# Nanobody replacements against a DUF1636 protein

The target was a DUF1636 domain-containing protein from Alphaproteobacteria, possibly just one domain of it. Its site comprised two alanine-rich helical stretches bearing acidic side chains, plus a short loop. No assay was run: all structures and binding effects here were model predictions.

Target sequence: MSESCRPRLIICTTCRAGHALEEGAATPGARLHAALERVIEDAGAPVELQATACLANCDRGCSGAIAMRGKWTYLLGLLSPEHAADLLAYSAAYAASASGTVLPSRRPASLQRMVMGRVPPLEPAR

Starting nanobody: DVQLQASGGGSVQAGGSLRLSCVASQNISDFAIIGWYRQVPGSQRERVALIIDTYIRYAGSVEGRFTISRDNAKNSIYLQMNNLKPEDSAVYYCRAIRSNDYWGQGTQVTVSS

Modelled complex:
Amino acid sequence: MSESCRPRLIICTTCRAGHALEEGAATPGARLHAALERVIEDAGAPVELQATACLANCDRGCSGAIAMRGKWTYLLGLLSPEHAADLLAYSAAYAASASGTVLPSRRPASLQRMVMGRVPPLEPAR
Amino acid sequence: DVQLQASGGGSVQAGGSLRLSCVASQNISDFAIIGWYRQVPGSQRERVALIIDTYIRYAGSVEGRFTISRDNAKNSIYLQMNNLKPEDSAVYYCRAIRSNDYWGQGTQVTVSS
Repeated sequence: MSESCRPRLIICTTCRAGHALEEGAATPGARLHAALERVIEDAGAPVELQATACLANCDRGCSGAIAMRGKWTYLLGLLSPEHAADLLAYSAAYAASASGTVLPSRRPASLQRMVMGRVPPLEPAR
Repeated sequence: DVQLQASGGGSVQAGGSLRLSCVASQNISDFAIIGWYRQVPGSQRERVALIIDTYIRYAGSVEGRFTISRDNAKNSIYLQMNNLKPEDSAVYYCRAIRSNDYWGQGTQVTVSS
């Protein structure tokens, strides 16, 4: 059992964000994931990054989620590749919050409206 | 465009201390990631210390000896370096990241045994 003390940031890499794509072009979601990989590596940030398939929110920009044991899971939308560093700062604030709640005024300005919903912790891990 | 001005470097004997400063031309509270890197000639820049919101991260080689801090009112980022060792000799660069990636011009730190 991995007792990661890190938030897991989940990014949909199939997300087109409502755009048609040129042949061979990466989706906006894949571009966001790649940008996050770079900034996490450069900063040595304590965030676990996970790619996923569609989260059923592609029309509202890039989608994602953030989760950590014992905290609320937040569903995220309205994301774009230029948000990578801000998402990392948000992830740090999320990890520092006992419930995972980060009030809009405490989020980076670019991410104040990104929360699409939340799910309570299912049960404590053993 | 954001400009970062690094200062506070110099020469010091092993065991000594230095305090680096980096002044930004805009509010440092606008950046998601701020911190310090260093580079020895012929090597790649290495991460020294970063602030990511409430997280503060140090390279293992400097943990316990260096302290990063910031003063938003002065738009300044600091690196307090204590118990300096010859291997800490390098050019130190401050960095600020949000949508764009900004670097200071560097300040030389030289530690003699």

Numbering ran sequentially along each chain, not by an antibody scheme. Residues below are the binder's unless marked as the target's.

In the starting design, the first lead, CDR1 and CDR2 covered a largely nonpolar surface of the target. Framework Y37 and R47 and CDR2's R57 hydrogen-bonded to the backbone within target E41 to G44, while CDR3's R95 and R98 formed salt bridges with target D42 and D86.

## D to T at position 53, T to Y at 54, I to V at 97

These replacements were predicted to render the binder far less potent. In CDR2, D53 had lain against target A89 and A93 and paired with target R106; T54 and I97 had made only glancing contacts. The mutant had no reliable pose, so lost charge and added bulk remained possible causes.

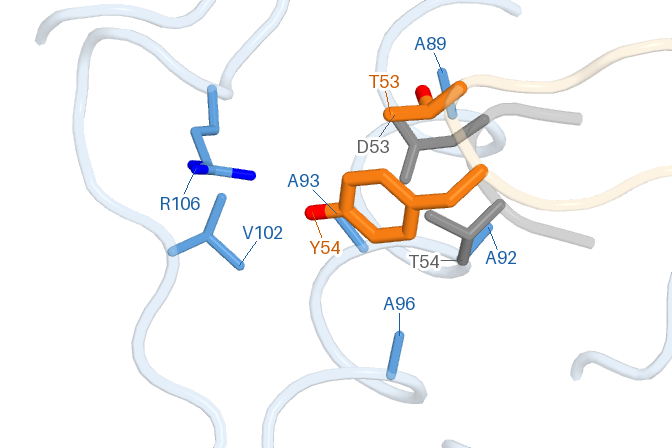
D53T and T54Y near target A89, A93 and R106, with old side chains gray, new ones orange and target residues blue. These views use one predicted model apiece and draw its polar contacts as dashes; the description keeps to bonds found in a majority of the models.

## A to V at position 32, I to V at 52, I to V at 97

The three valines left a much weaker predicted binder, with no settled placement. CDR1's A32 had rested on target A85, and CDR2's I52 on target A45, L88 and A92. Valine may have crowded the first spot or underfilled the second.

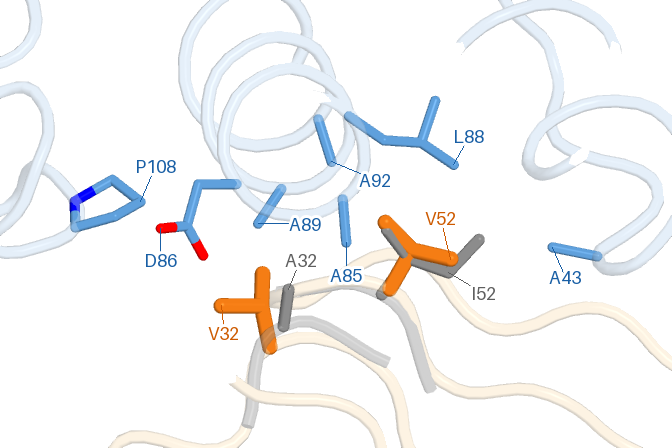
I52V and A32V near target A85, L88 and A92, overlaid on the lead's pose.

## I to F at position 52, D to S at 53

This CDR2 pair was an affinity-reducing change in the model, and its pose was uncertain. A rigid ring might have fitted poorly against target L88, while serine could not retain the salt bridge to target R106.

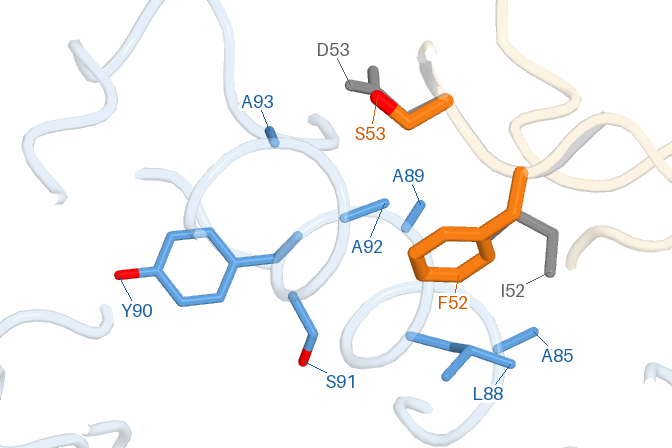
I52F and D53S near target L88, A89 and A92, overlaid on the lead's pose.

## I to V at position 52, Y to D at 55

Predicted potency fell sharply, and no dependable complex emerged. CDR2's Y55 had rested on target P46, as aromatic rings often do on proline. Aspartate offered charge instead of nonpolar surface, which may have compounded the shortening of I52.

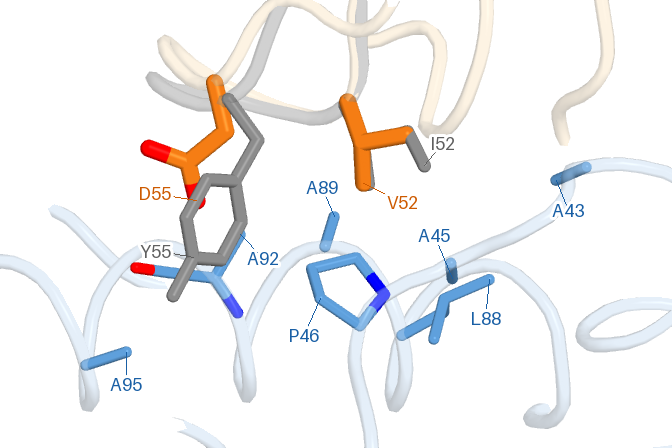
I52V and Y55D near target P46 and L88, overlaid on the lead's pose.

## L to Y at position 50, I to W at 52, Y to T at 55

The mutant was expected to be a far weaker binder and could not be placed confidently. Large rings replaced CDR2's aliphatic contacts with target A43 and L88, and threonine shortened the reach toward target P46. Any of these could have spoiled the fit.

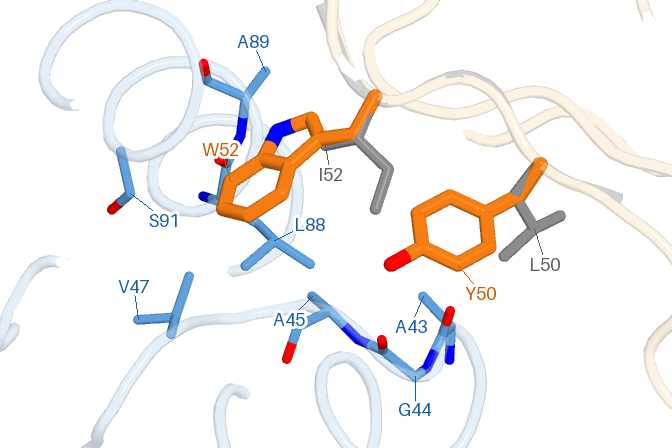
I52W and L50Y near target A43 and L88, overlaid on the lead's pose.

## T to V at position 54, R to T at 98, S to R at 99

Together these were affinity-enhancing in the model, and the mutant became the current lead. In CDR3, T98 traded arginine's salt bridge to target D86 for a hydrogen bond. R99 packed and formed a salt bridge with target E82, which serine had only brushed. V54 lightly touched target A92, A96 and R106.

Y37's hydrogen bond moved from the backbone of target D42 to its side chain, R47 lost its bond to target E41, and I52 left target A45. The positive charge may have been better placed at 99, though no replacement was isolated.

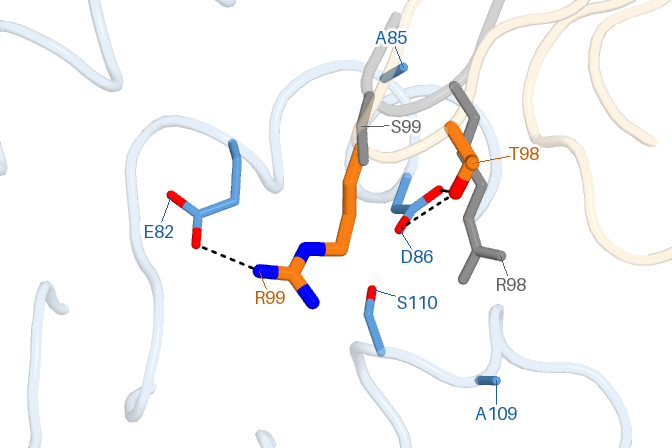
R98T and S99R near target E82 and D86.

## L to I at position 50, T to I at 98

This pair rendered the binder much less potent in prediction, without a credible pose. Isoleucine altered the branching against target A43 and, at 98, removed the hydroxyl bonded to target D86. A nonpolar group beside that carboxylate was plausibly costly.

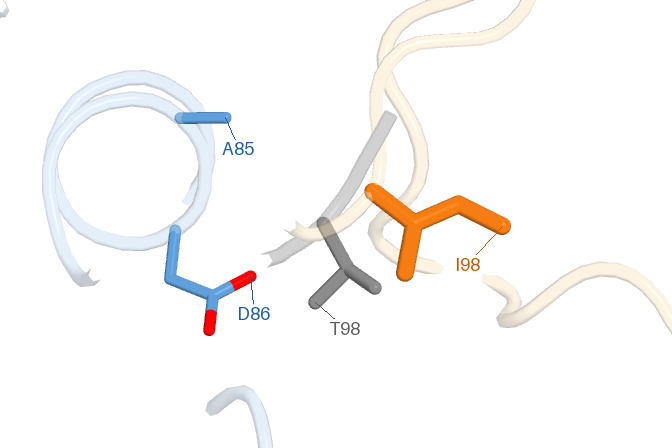
T98I near target A85 and D86.

## L to Y at position 50, V to F at 54, R to Y at 99

The three aromatics left a far weaker computed binder, its placement unresolved. Tyrosine could not replace R99's charge against target E82, and the CDR2 rings may have been too bulky for the target's alanine surface.

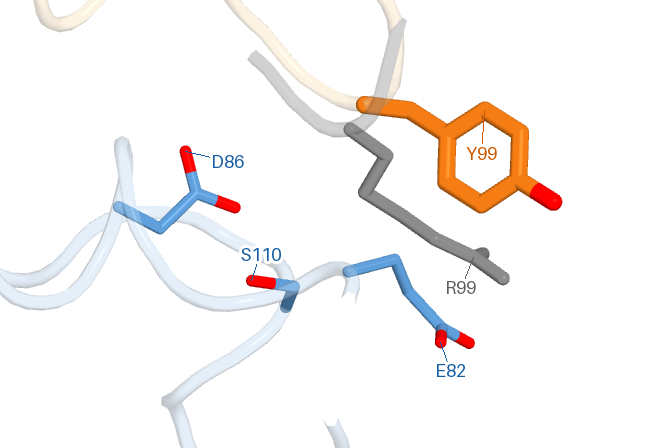
R99Y near target E82, overlaid on the lead's pose.

## V to T at position 54, I to E at 97

The model treated this as strongly affinity-reducing and found no firm pose. CDR3's I97 had packed on target A85 in the current lead. Glutamate there would approach target E82 and D86, suggesting repulsion, although position 54 also became more polar.

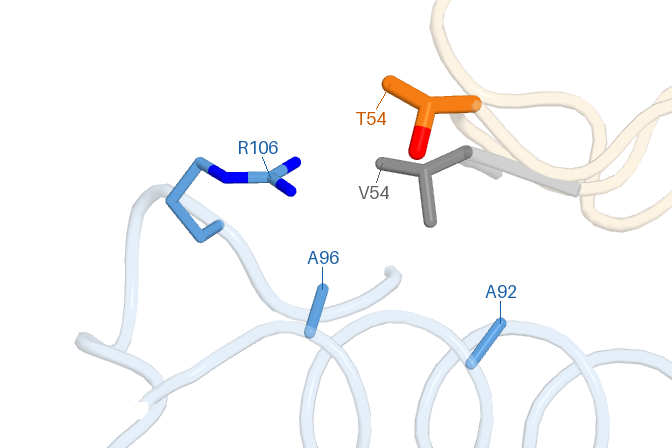
V54T near target A92, A96 and R106, overlaid on the lead's pose.

## L to R at position 50, R to E at 95, T to H at 98

These were predicted to render the binder far less potent, with no trustworthy geometry. Reversing R95's charge probably turned attraction to target D42 into repulsion. The mutant also put a charge at the contact with target A43 and changed the hydrogen-bond partner of target D86.

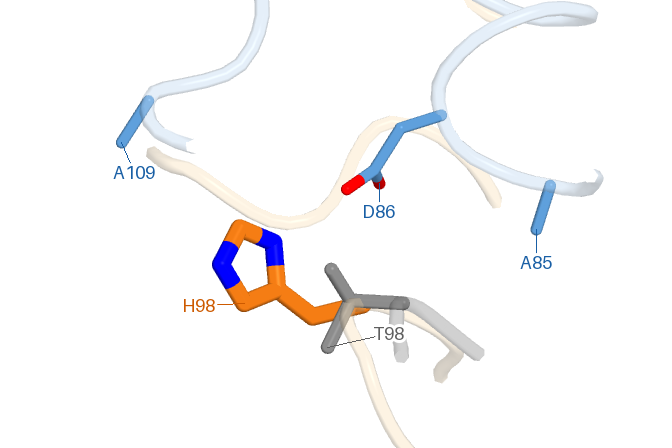
T98H near target A85 and D86, overlaid on the lead's pose.

## I to L at position 33, L to Y at 50, R to E at 95

A much weaker binder was predicted, and its orientation stayed unclear. CDR1's I33 had packed on target A85. Leucine was a modest change of shape, so the charge reversal opposite target D42 or the ring at 50 seemed likelier causes.

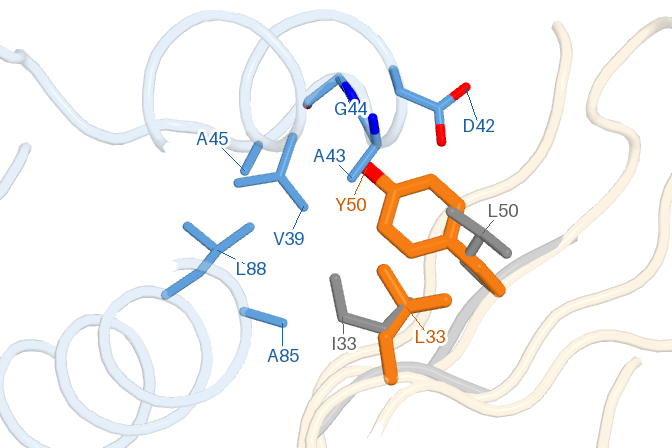
L50Y and I33L near target A43 and A85, overlaid on the lead's pose.

## L to I at position 50, D to G at 53, T to Q at 98

This combination enhanced predicted affinity and became the current lead. All three positions loosened their contacts: I50 only grazed target A43, G53 gave up packing and the salt bridge to target R106, and Q98 skimmed target E82, A85 and D86 without threonine's hydrogen bond.

Elsewhere, V54 settled onto target A92, I52 regained target A45, and R47 again bonded to the backbone of target E41. Glycine may have let CDR2 seat more closely, which the earlier serine and threonine might not have allowed. Tolerance of I50 here also cast suspicion on I98 in the earlier isoleucine pair.

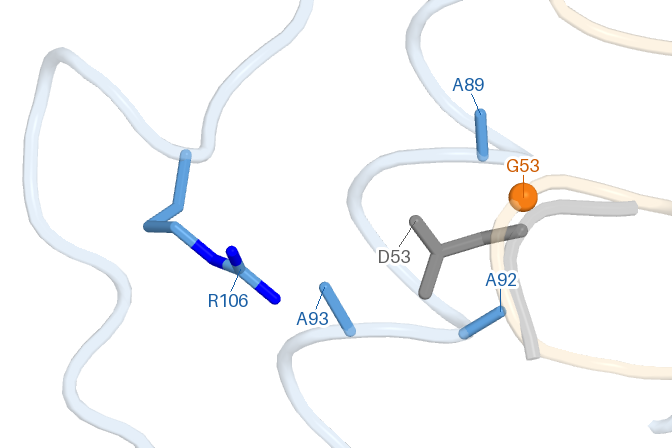
D53G near target A89, A93 and R106.

## I to L at position 50, V to T at 54, Q to R at 98

These reversions rendered the binder less potent in the model. L50 packed on target A43 again and R98 recovered its salt bridge to target D86, but T54 made no lasting contact and I33 slipped off target A85. Losing valine's nonpolar contact with target A92 may have outweighed the extra ion pair.

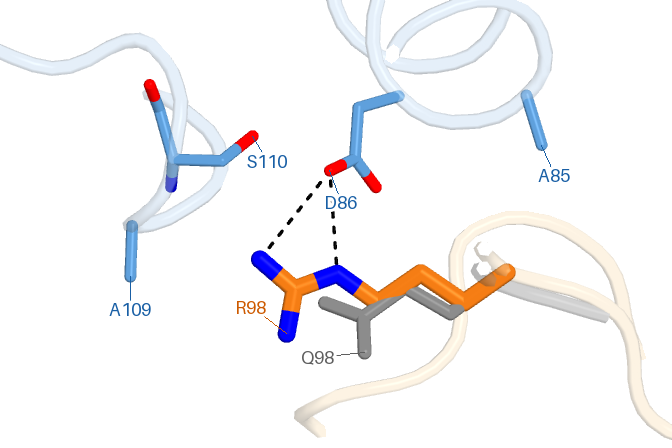
Q98R near target A85 and D86.

## I to L at position 50, Y to M at 55

This pair left a stronger predicted binder, which became the current lead. L50 restored packing on target A43. M55 kept tyrosine's contact with target P46 and added target A92, perhaps because its flexible, nonpolar chain could reach both. R57 also packed on target P46.

I33 again lost its packing on target A85, so neither that loss nor L50 was likely to explain the preceding mutant's decline alone.

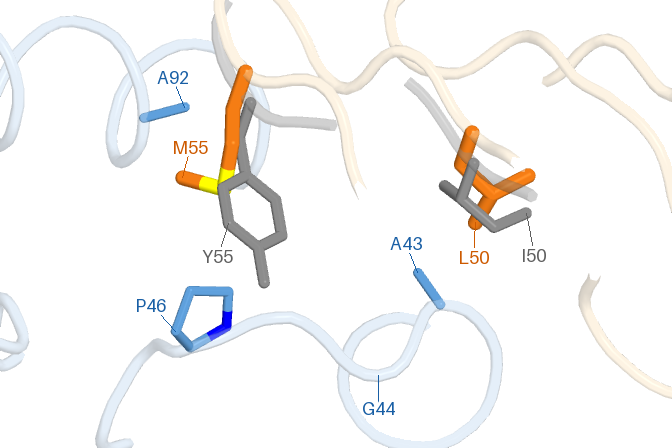
Y55M and I50L near target A43, P46 and A92.

## L to E at position 50, G to L at 53, R to Y at 99

These were strongly affinity-reducing in prediction, with no convincing pose. Glutamate brought charge to the contact with target A43, leucine added bulk beside target A89, and tyrosine removed the salt bridge to target E82. Their effects could not be separated.

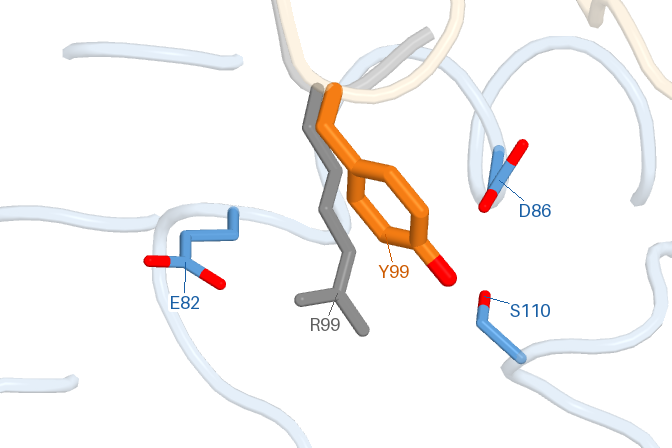
R99Y near target E82, overlaid on the lead's pose.

## R to D at position 95, I to V at 97, R to K at 99

The CDR3 replacements rendered the binder far less potent in the model, and its position was indeterminate. Valine trimmed a marginal contact with target A85, and lysine kept a positive charge for target E82. Aspartate opposite target D42 was therefore the main suspect.

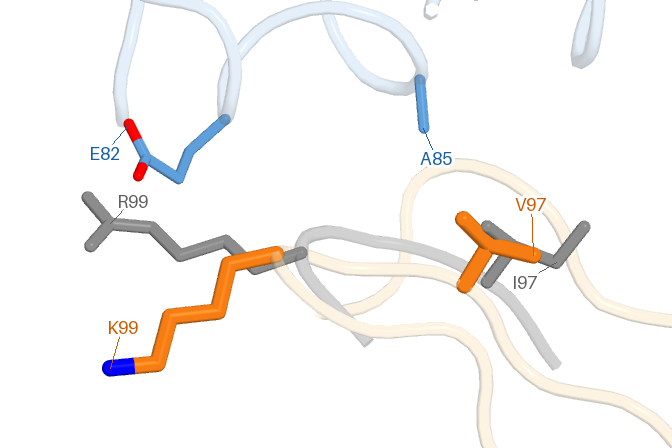
R99K and I97V near target E82 and A85.

## M to D at position 55, R to Q at 57

A far weaker binder was expected, and no reliable arrangement was found. Aspartate probably suited target P46 and A92 poorly, while the shorter glutamine may have lost R57's hydrogen bond to the backbone of target G44.

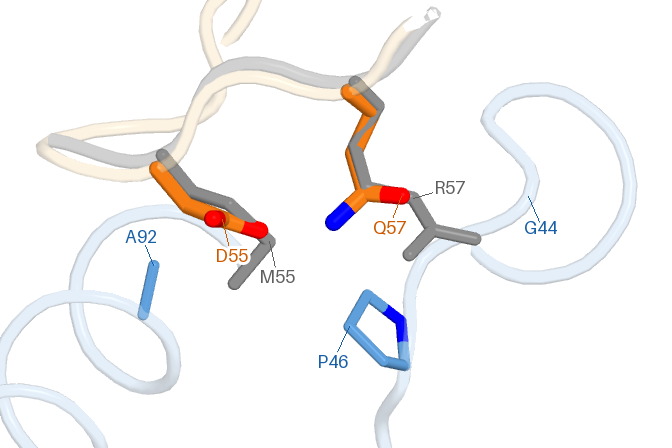
R57Q and M55D near target G44, P46 and A92.

## L to F at position 50, R to G at 95

This was a large affinity-reducing change in the model. F50 still packed on target A43, and I33 gained packing on target A43, A85 and L88. However, G95 made no stable contact, R47 lost its bond to the backbone of target D42, and R99 lost its salt bridge to target E82. Extra packing apparently could not replace these polar links.

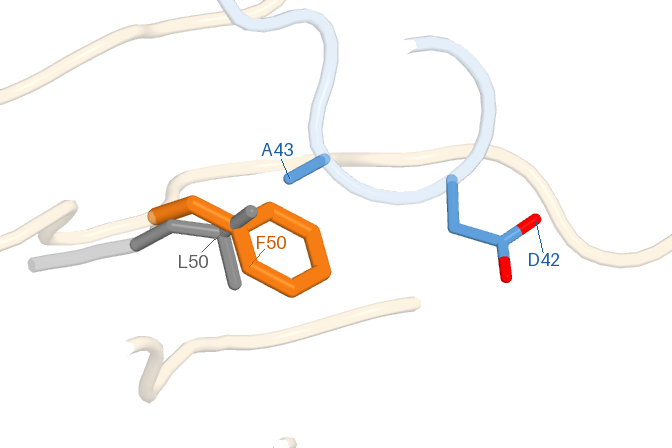
L50F near target D42 and A43.

## I to F at position 33, I to L at 52, R to G at 57

Predicted potency dropped steeply, leaving no well-defined pose. I33 had only brushed target V39, A85 and L88, but a ring may not have fitted there. Leucine reshaped the contact with target L88, and glycine removed the side chain that had engaged target G44 and P46.

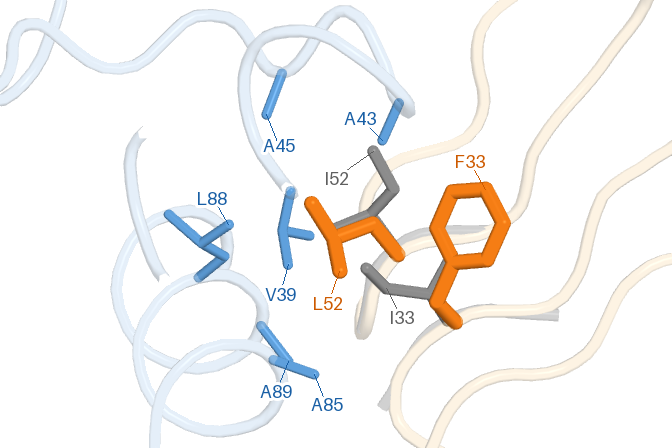
I52L and I33F near target A85 and L88.

## The final design and what the target wants

The best design was the lead that introduced M55. It differed from the start by D53G, T54V, Y55M, R98Q and S99R, and its predicted binding was far better, though the modelled interface carried only moderate confidence.

Final nanobody: DVQLQASGGGSVQAGGSLRLSCVASQNISDFAIIGWYRQVPGSQRERVALIIGVMIRYAGSVEGRFTISRDNAKNSIYLQMNNLKPEDSAVYYCRAIQRNDYWGQGTQVTVSS

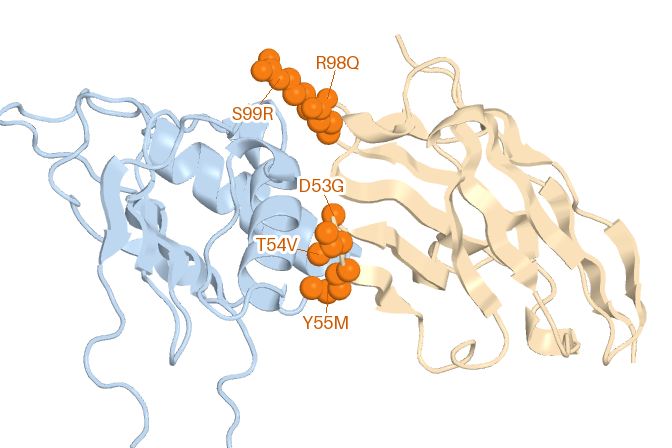
The whole final complex, target pale blue and binder pale orange, with side chains that differ from the start as orange spheres.

Every mutant combined replacements, so preferences at single positions remained inferences. The predictions favored aliphatic side chains on the target's nonpolar surface: A32 against target A85 and D86, L50 on target A43, I52 on target L88, V54 on target A92, and M55 spanning target P46 and A92. Glycine appeared to suit position 53.

Around that patch they favored arginines, with R95 and R99 pairing with target D42 and E82, and R47 and R57 bonding to the backbone from target E41 to G44. A neutral polar residue sufficed at 98, and the salt bridges to target D86 and R106 were dispensable.

The predictions argued against giving up R95, replacing I52, placing acids at 50, 55 or 97, and adding aromatic bulk at 33, 50 or 54. Every mutant that did so was computed to bind more weakly.